Q: What is the target, and where is the site?

A: It is a bacterial ArsC family transcriptional regulator. The site spans two helical stretches and nearby strands.

Q: Here is the target sequence: MTTVFGIKNCDTLKKALKWLDNQGIDYQYHDYRKDGLDAQMLQTFVAELGWEALINKRGTTYRQLSDEQKAHLDQASAIAIMLDNPAIIKRPLLVHKGSYYLGFKENQYADIFA

And the starting antibody Fv: VH: QVQLVQSGAEVKKPGSSVKVSCKASGGSITYAITSWVRQAPGQGLEWMGWIIPGFGAENYAQKFQGRVIITADESSNTAYMELNSLKSEDTAVYYCAKLEFNVKKKGGKYELQEVYIWGQGTMVTVSS VL: DIVLTQTPLSLPVSLGDQASISCRSSQSFKDSSGNTYLHWYLQKPGQSPKLLIYKVSNRASGVPDRFSGSGSGTDFTLKISRVEAEDLGVYFCSQGDFLGPETFGAGTKLELK

Predicted starting complex, target first:
């Protein structure tokens, strides 16, 4: 079972999905805004990957956080922020055969699906 | 407000199979962890396995590997446990349990709470 | 293979007493993030277990503050500051990870003298 998580209008996500299509790999795409996002899903991601790894610090959404929010991030507050601001979650997030991966690099995906 | 309702008691012969259902209401099973635990009469609790349907992930206790199959139907919000090649020592109450996480704000701080909800149990009696 | 040993197996009390139940593991099971998934449950006669304490010391929602959990390493304790009739039953500790319990203690029966 292969699922890719993210939100639309992300170049890295589009590259990942195009690569999967070109390889003929069956997958499901889960859009956080269209298909849902909850604490269950995020806690699993946090436990497997760590909440710090999930936060996209390079994006506009992170820059718009208050200084207090940034200073007091922990597991619980990170989940709360991600629930309210799905765009802050690094994308794509790939779940494949019980393993969890962040971002897209062609050589990494080639190894995952070999 | 989450509830788990299990199928009714069953009497089975040795060598047969049983499939117990666990229907959730008030919460989705798709990204939740649903576990199966049994309790033989007068005995303690014994973990059998878990499933996370939306991730296609499952795990079984080594004692039950090859005999237990845990599945889910996301459209009916129902998990299932099937135990094959039944023996008299499989006589037990079988529980499903659902682990959920809630994020709450208290006193200006966020808190990640665990919620672990159990079904009512299903008595399975294996006798010749 | 982690073994959980509960003591005592039976704990007779009077209502209003303080009660203390021990759970000892054969080895530490702290994960790389520092979490110890040592949980406590109460099972009343004819009922399913109910979560009381998760991750050593966190009370589950709706659990009275007369229940407290503590411990570290391999030694863990559940305390009840003033036993009430609704607290009678069998207490189990469990160990596992964020995906739930994998091992349970044998149980401690809290019962009236």

How should I read the results?

A: All structures and binding outcomes here are computed, not measured. Numbering is sequential along each chain. Binder residues carry VH or VL; the rest are the target's.

Q: What happens with VH P53L and F55K?

A: VH Pro53 grazes Met1, while VH Phe55 rests against Phe5, Thr44, Phe45 and Val95. The design ranks far worse, with no reliable pose. A charged lysine probably suits that greasy patch poorly, though losing proline may also matter.

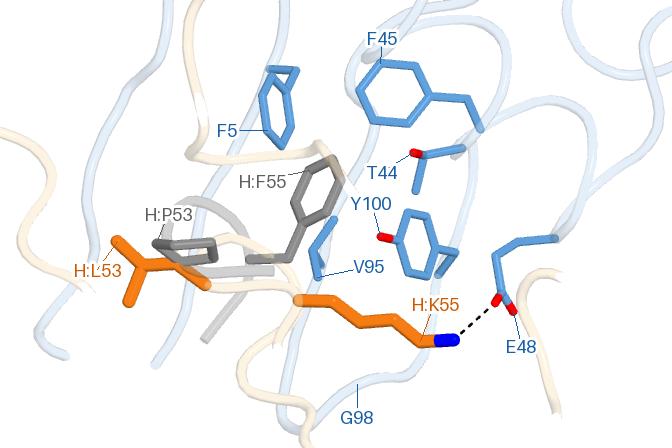
VH F55K and P53L, old side chains gray and new orange, with target residues including Phe5, Phe45 and Val95 in blue. Only one of the repeated predictions is pictured each time, with dashes for its possible hydrogen bonds; the text goes by what most predictions agree on, which may be fewer bonds.

Q: And VH G54W with F101S?

A: VH Gly54 brushes Met1 and Thr3; VH Phe101 contacts Gln43 and forms a backbone hydrogen bond with Gln40. Predicted binding is greatly reduced, and no convincing complex emerges. Tryptophan may crowd the loop, or serine may offer too little surface.

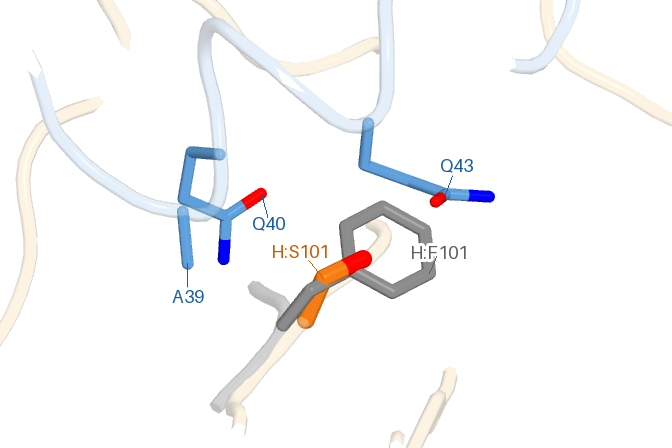
VH F101S with target Ala39, Gln40 and Gln43.

Q: What about VH Y31W and V103N?

A: VH Tyr31 lies against Phe5, His30 and Met41, hydrogen-bonding to His30; VH Val103 touches Ile79 and Ala80. The predicted loss is large. Without a dependable pose, excess bulk and misplaced polarity are only possible explanations.

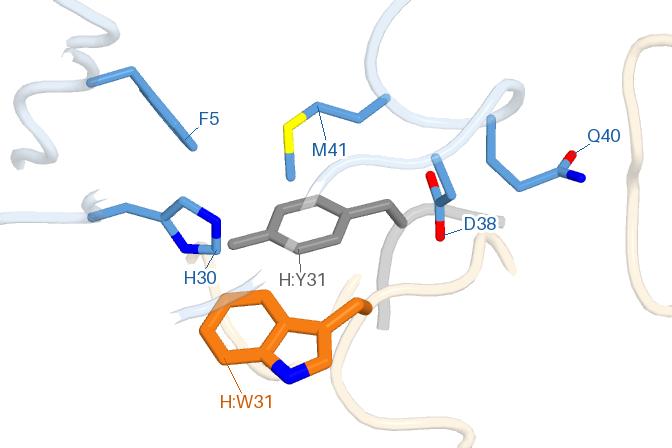
VH Y31W, overlaid on the earlier pose, with target Phe5, His30 and Met41.

Q: How do VH I52M and F101L fare?

A: VH Ile52 has no stable contact, and VH Phe101 meets Gln40 and Gln43. This design ranks better and becomes the incumbent. VH Met52 brushes Thr44, while VH Leu101 loses the backbone bond but fits against Ala39, Gln40 and Gln43. Elsewhere, VH Leu112 gains Ala76 and VH Val103 loses Ile79. A closer fit along the helix may explain the gain, but neither substitution is tested alone.

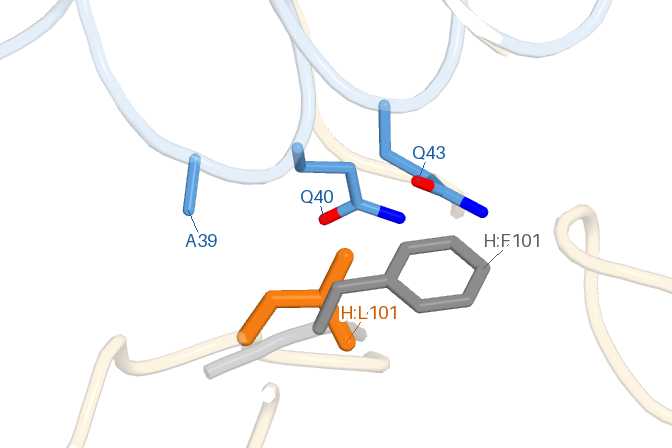
VH F101L with target Ala39, Gln40 and Gln43.

Q: What about VH A32K and Y110S?

A: VH Ala32 skims Gln40, and VH Tyr110 covers Ala76, Ser77 and Ala80. The design is predicted to bind far worse and cannot be placed confidently. Serine may leave those small residues uncovered, or lysine may not fit.

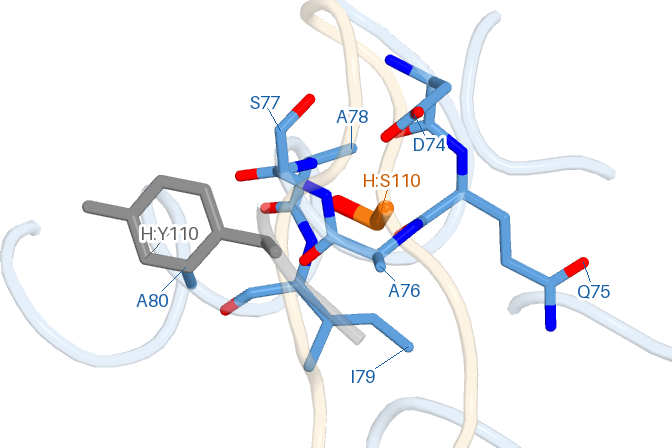
VH Y110S, overlaid on the earlier pose, with target Ala76, Ser77 and Ala80.

Q: And VH E100D with Y110L?

A: VH Glu100 lightly touches Gln40; VH Tyr110 covers that same patch. Again the predicted loss is large, with no reliable pose. The patch may prefer a flat ring, although the shortened acid could contribute.

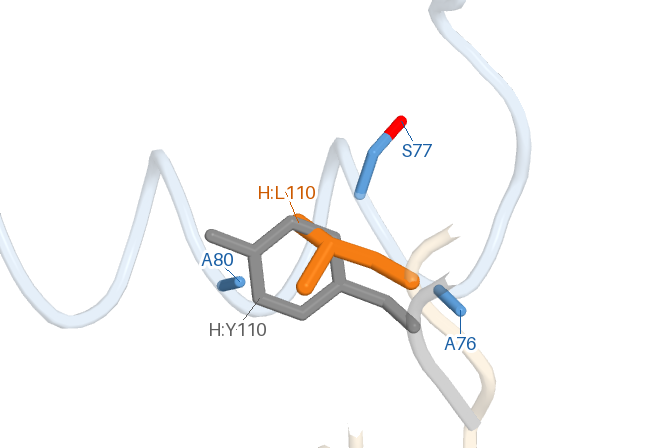
VH Y110L with target Ala76, Ser77 and Ala80.

Q: What do VH F55W and G56V do?

A: VH Phe55 occupies the patch around Phe5 and Phe45, and VH Gly56 grazes Met1. Predicted binding is sharply reduced, leaving the placement uncertain. Both substitutions add bulk where space may be tight.

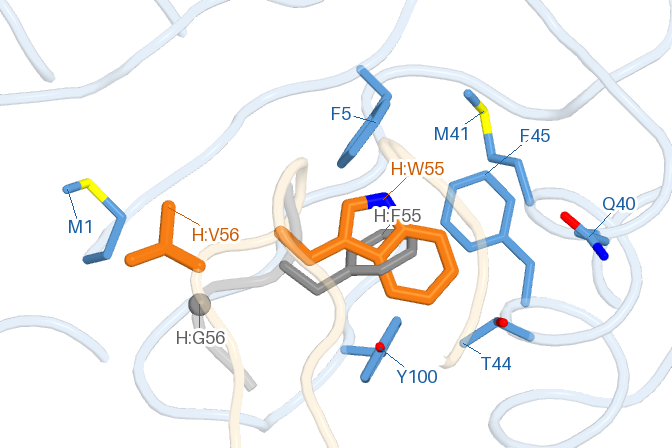
VH F55W and G56V with target Met1, Phe5 and Phe45.

Q: How about VH Y110F with VL F98L?

A: VH Tyr110 covers Ala76, Ser77 and Ala80; in the incumbent, VL Phe98 spans Gln43, Thr44 and Ala47. The design ranks worse. VH Phe110 keeps the same partners, but VL Leu98 retains only Gln43. That suggests lost VL packing, without excluding a role for the missing hydroxyl.

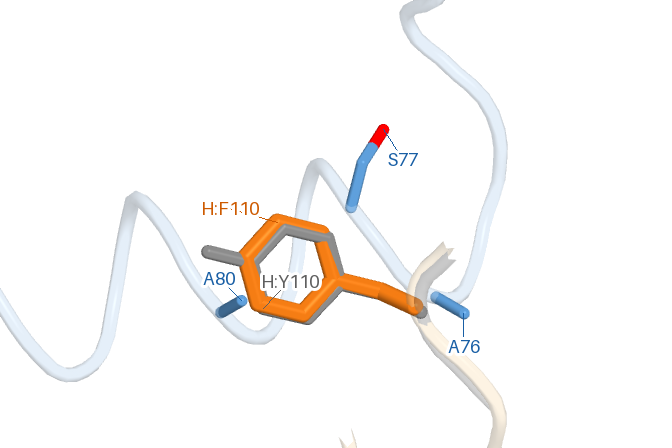
VH Y110F with target Ala76, Ser77 and Ala80.

Q: And VH Y31H with VL F98L?

A: VH Tyr31 contacts Phe5, His30 and Met41, and VL Phe98 lies along Gln43, Thr44 and Ala47. This pair ranks far worse, with no trustworthy pose. Since the previous design shares VL F98L and suffers less, the smaller, more polar histidine probably adds a penalty.

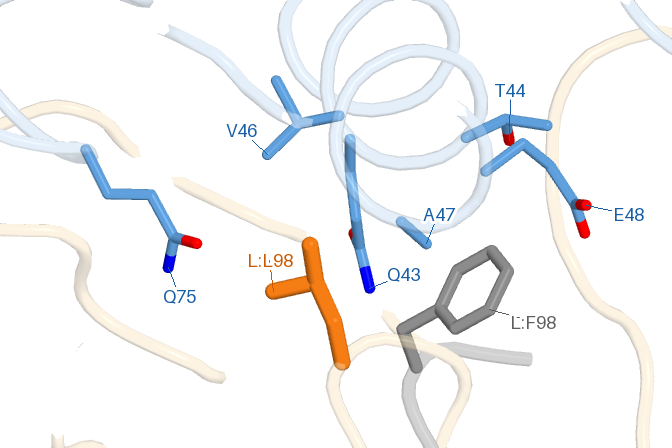
VL F98L with target Gln43, Thr44 and Ala47.

Q: What happens with VH L99G and VL Y37P?

A: VH Leu99 brushes Gln40, and VL Tyr37 hydrogen-bonds to Gln43. Predicted binding is essentially unchanged, so the incumbent stays. VH Gly99 makes a backbone hydrogen bond with Gln40, while VL Pro37 has no lasting contact. The effects may cancel.

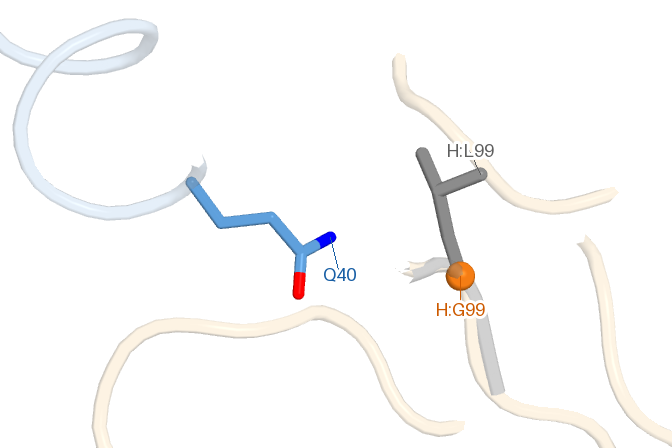
VH L99G with target Gln40.

Q: How do VH F55L and L101F fare?

A: VH Phe55 touches Phe5, Thr44, Phe45 and Val95; VH Leu101 meets Ala39, Gln40 and Gln43. The result is a predicted loss. VH Leu55 reaches only Phe5. VH Phe101 regains its backbone bond but drops Ala39, while VH Ala32 picks up Gln40 and VH Val103 recovers Ile79. Leucine probably underfills the aromatic patch, though the reversion may also cost something.

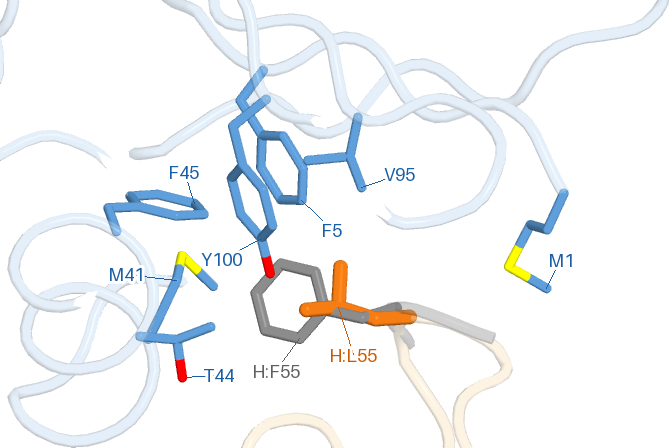
VH F55L with target Phe5, Thr44, Phe45 and Val95.

Q: And VH Y31F with I33Q?

A: VH Tyr31 sits against Phe5, His30 and Met41, with its hydrogen bond to His30; VH Ile33 grazes Gln40. Predicted binding is improved, making this the incumbent. VH Phe31 keeps the packing without the bond, VH Gln33 has no stable contact, and VH Phe55 loses Val95. The ring seems to matter more than its hydroxyl, but the contacts do not explain the gain or show which substitution supplies it.

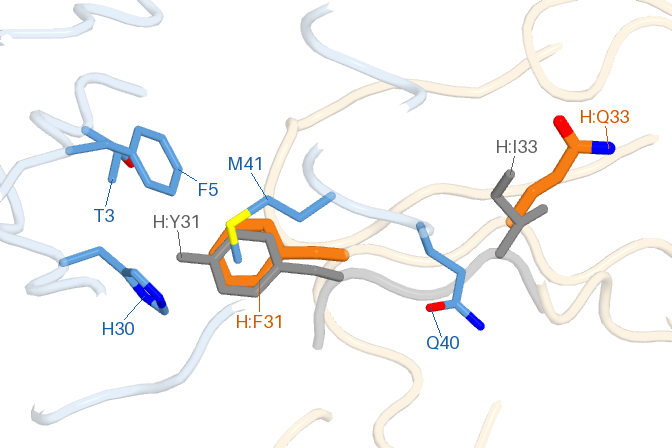
VH Y31F and I33Q with target Phe5, His30, Gln40 and Met41.

Q: What about VL K30V and S33N?

A: VL Lys30 makes no consistent contact, and VL Ser33 hydrogen-bonds to Gln75. The design ranks about level and is not kept. VL Val30 stays uninvolved, while VL Asn33 merely skims Val46 and Gln75, suggesting that the bond contributes little.

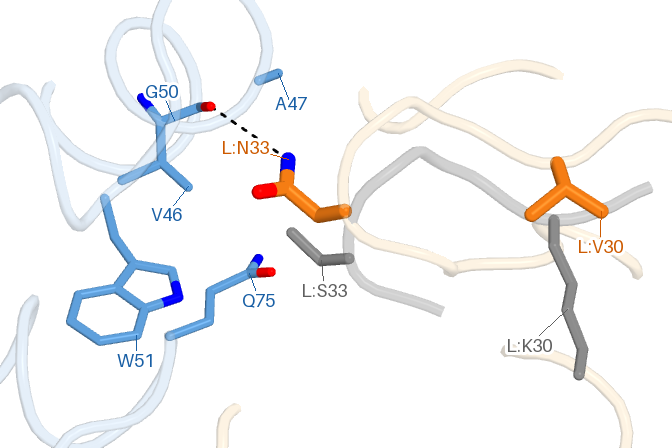
VL S33N and K30V with target Val46 and Gln75.

Q: What do VH P53M and L112Y do?

A: VH Pro53 grazes Met1, and VH Leu112 nestles against Gln75, Ala76 and Ile79. The design is predicted to bind much worse. VH Met53 still brushes Met1. VH Tyr112 trades Ile79 for Gln43 and hydrogen-bonds to Gln75, while VH Met52 and VL Phe98 both lose Thr44. Either substitution may shift the loops out of register.

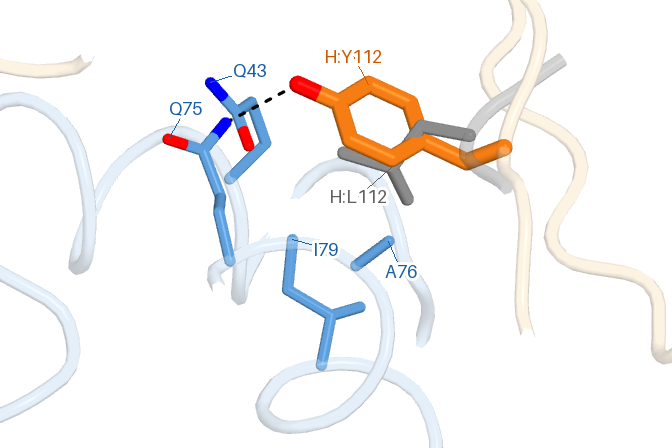
VH L112Y with target Gln43, Gln75, Ala76 and Ile79.

Q: And VH V103Y with VL S33T?

A: VH Val103 touches Ala80 and Leu83, and VL Ser33 bonds to Gln75. A large predicted loss follows. VH Tyr103 keeps both partners and hydrogen-bonds to Asp84, and VH Ala32 gains Gln40. However, VL Thr33 disengages, VH Leu101 loses Gln40, VH Tyr110 loses Ala76 and VH Leu112 loses Gln75. The larger ring may displace its loop.

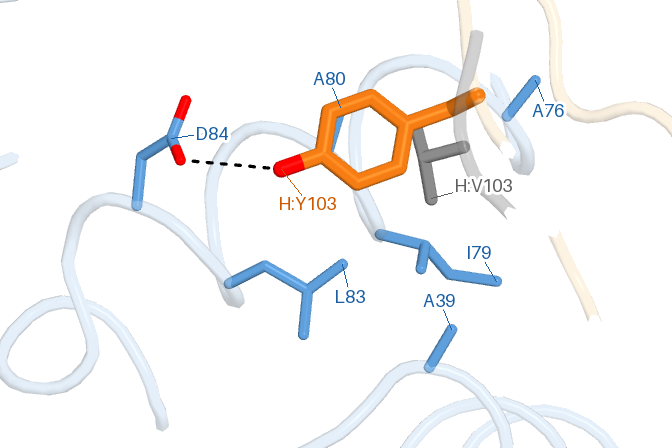
VH V103Y with target Ala80, Leu83 and Asp84.

Q: Which design ranks best overall?

A: The one carrying VH Y31F, I33Q, I52M and F101L. It is predicted to bind better than the start, with moderate confidence in the modelled interface.

Its sequence is: VH: QVQLVQSGAEVKKPGSSVKVSCKASGGSITFAQTSWVRQAPGQGLEWMGWIMPGFGAENYAQKFQGRVIITADESSNTAYMELNSLKSEDTAVYYCAKLELNVKKKGGKYELQEVYIWGQGTMVTVSS VL: DIVLTQTPLSLPVSLGDQASISCRSSQSFKDSSGNTYLHWYLQKPGQSPKLLIYKVSNRASGVPDRFSGSGSGTDFTLKISRVEAEDLGVYFCSQGDFLGPETFGAGTKLELK

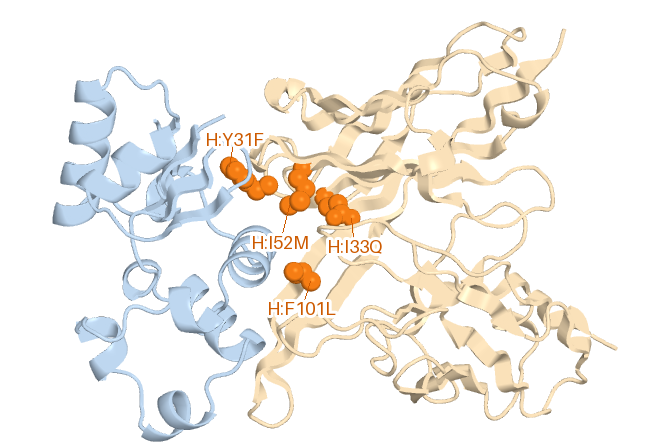
The final complex, target pale blue and binder pale orange, with side chains that differ from the start as orange spheres.

Q: What does this target want from a binder?

A: The predictions favor closely fitted, mostly hydrophobic side chains. VH Phe31 and VH Phe55 supply rings around Phe5. Along one helix, VH Met52, VH Leu101 and VL Phe98 cover the surface from Ala39 to Thr44, while VH Glu100 hydrogen-bonds to Gln40. On the other, VH Tyr110 lays a ring over small residues, flanked by aliphatic VH Val103 and VH Leu112.

Because the substitutions come in pairs, the cautions are inferences: avoid removing those rings, putting charge into the aromatic patch, adding bulk at VH positions 53 to 56, or sacrificing packing for a new hydrogen bond.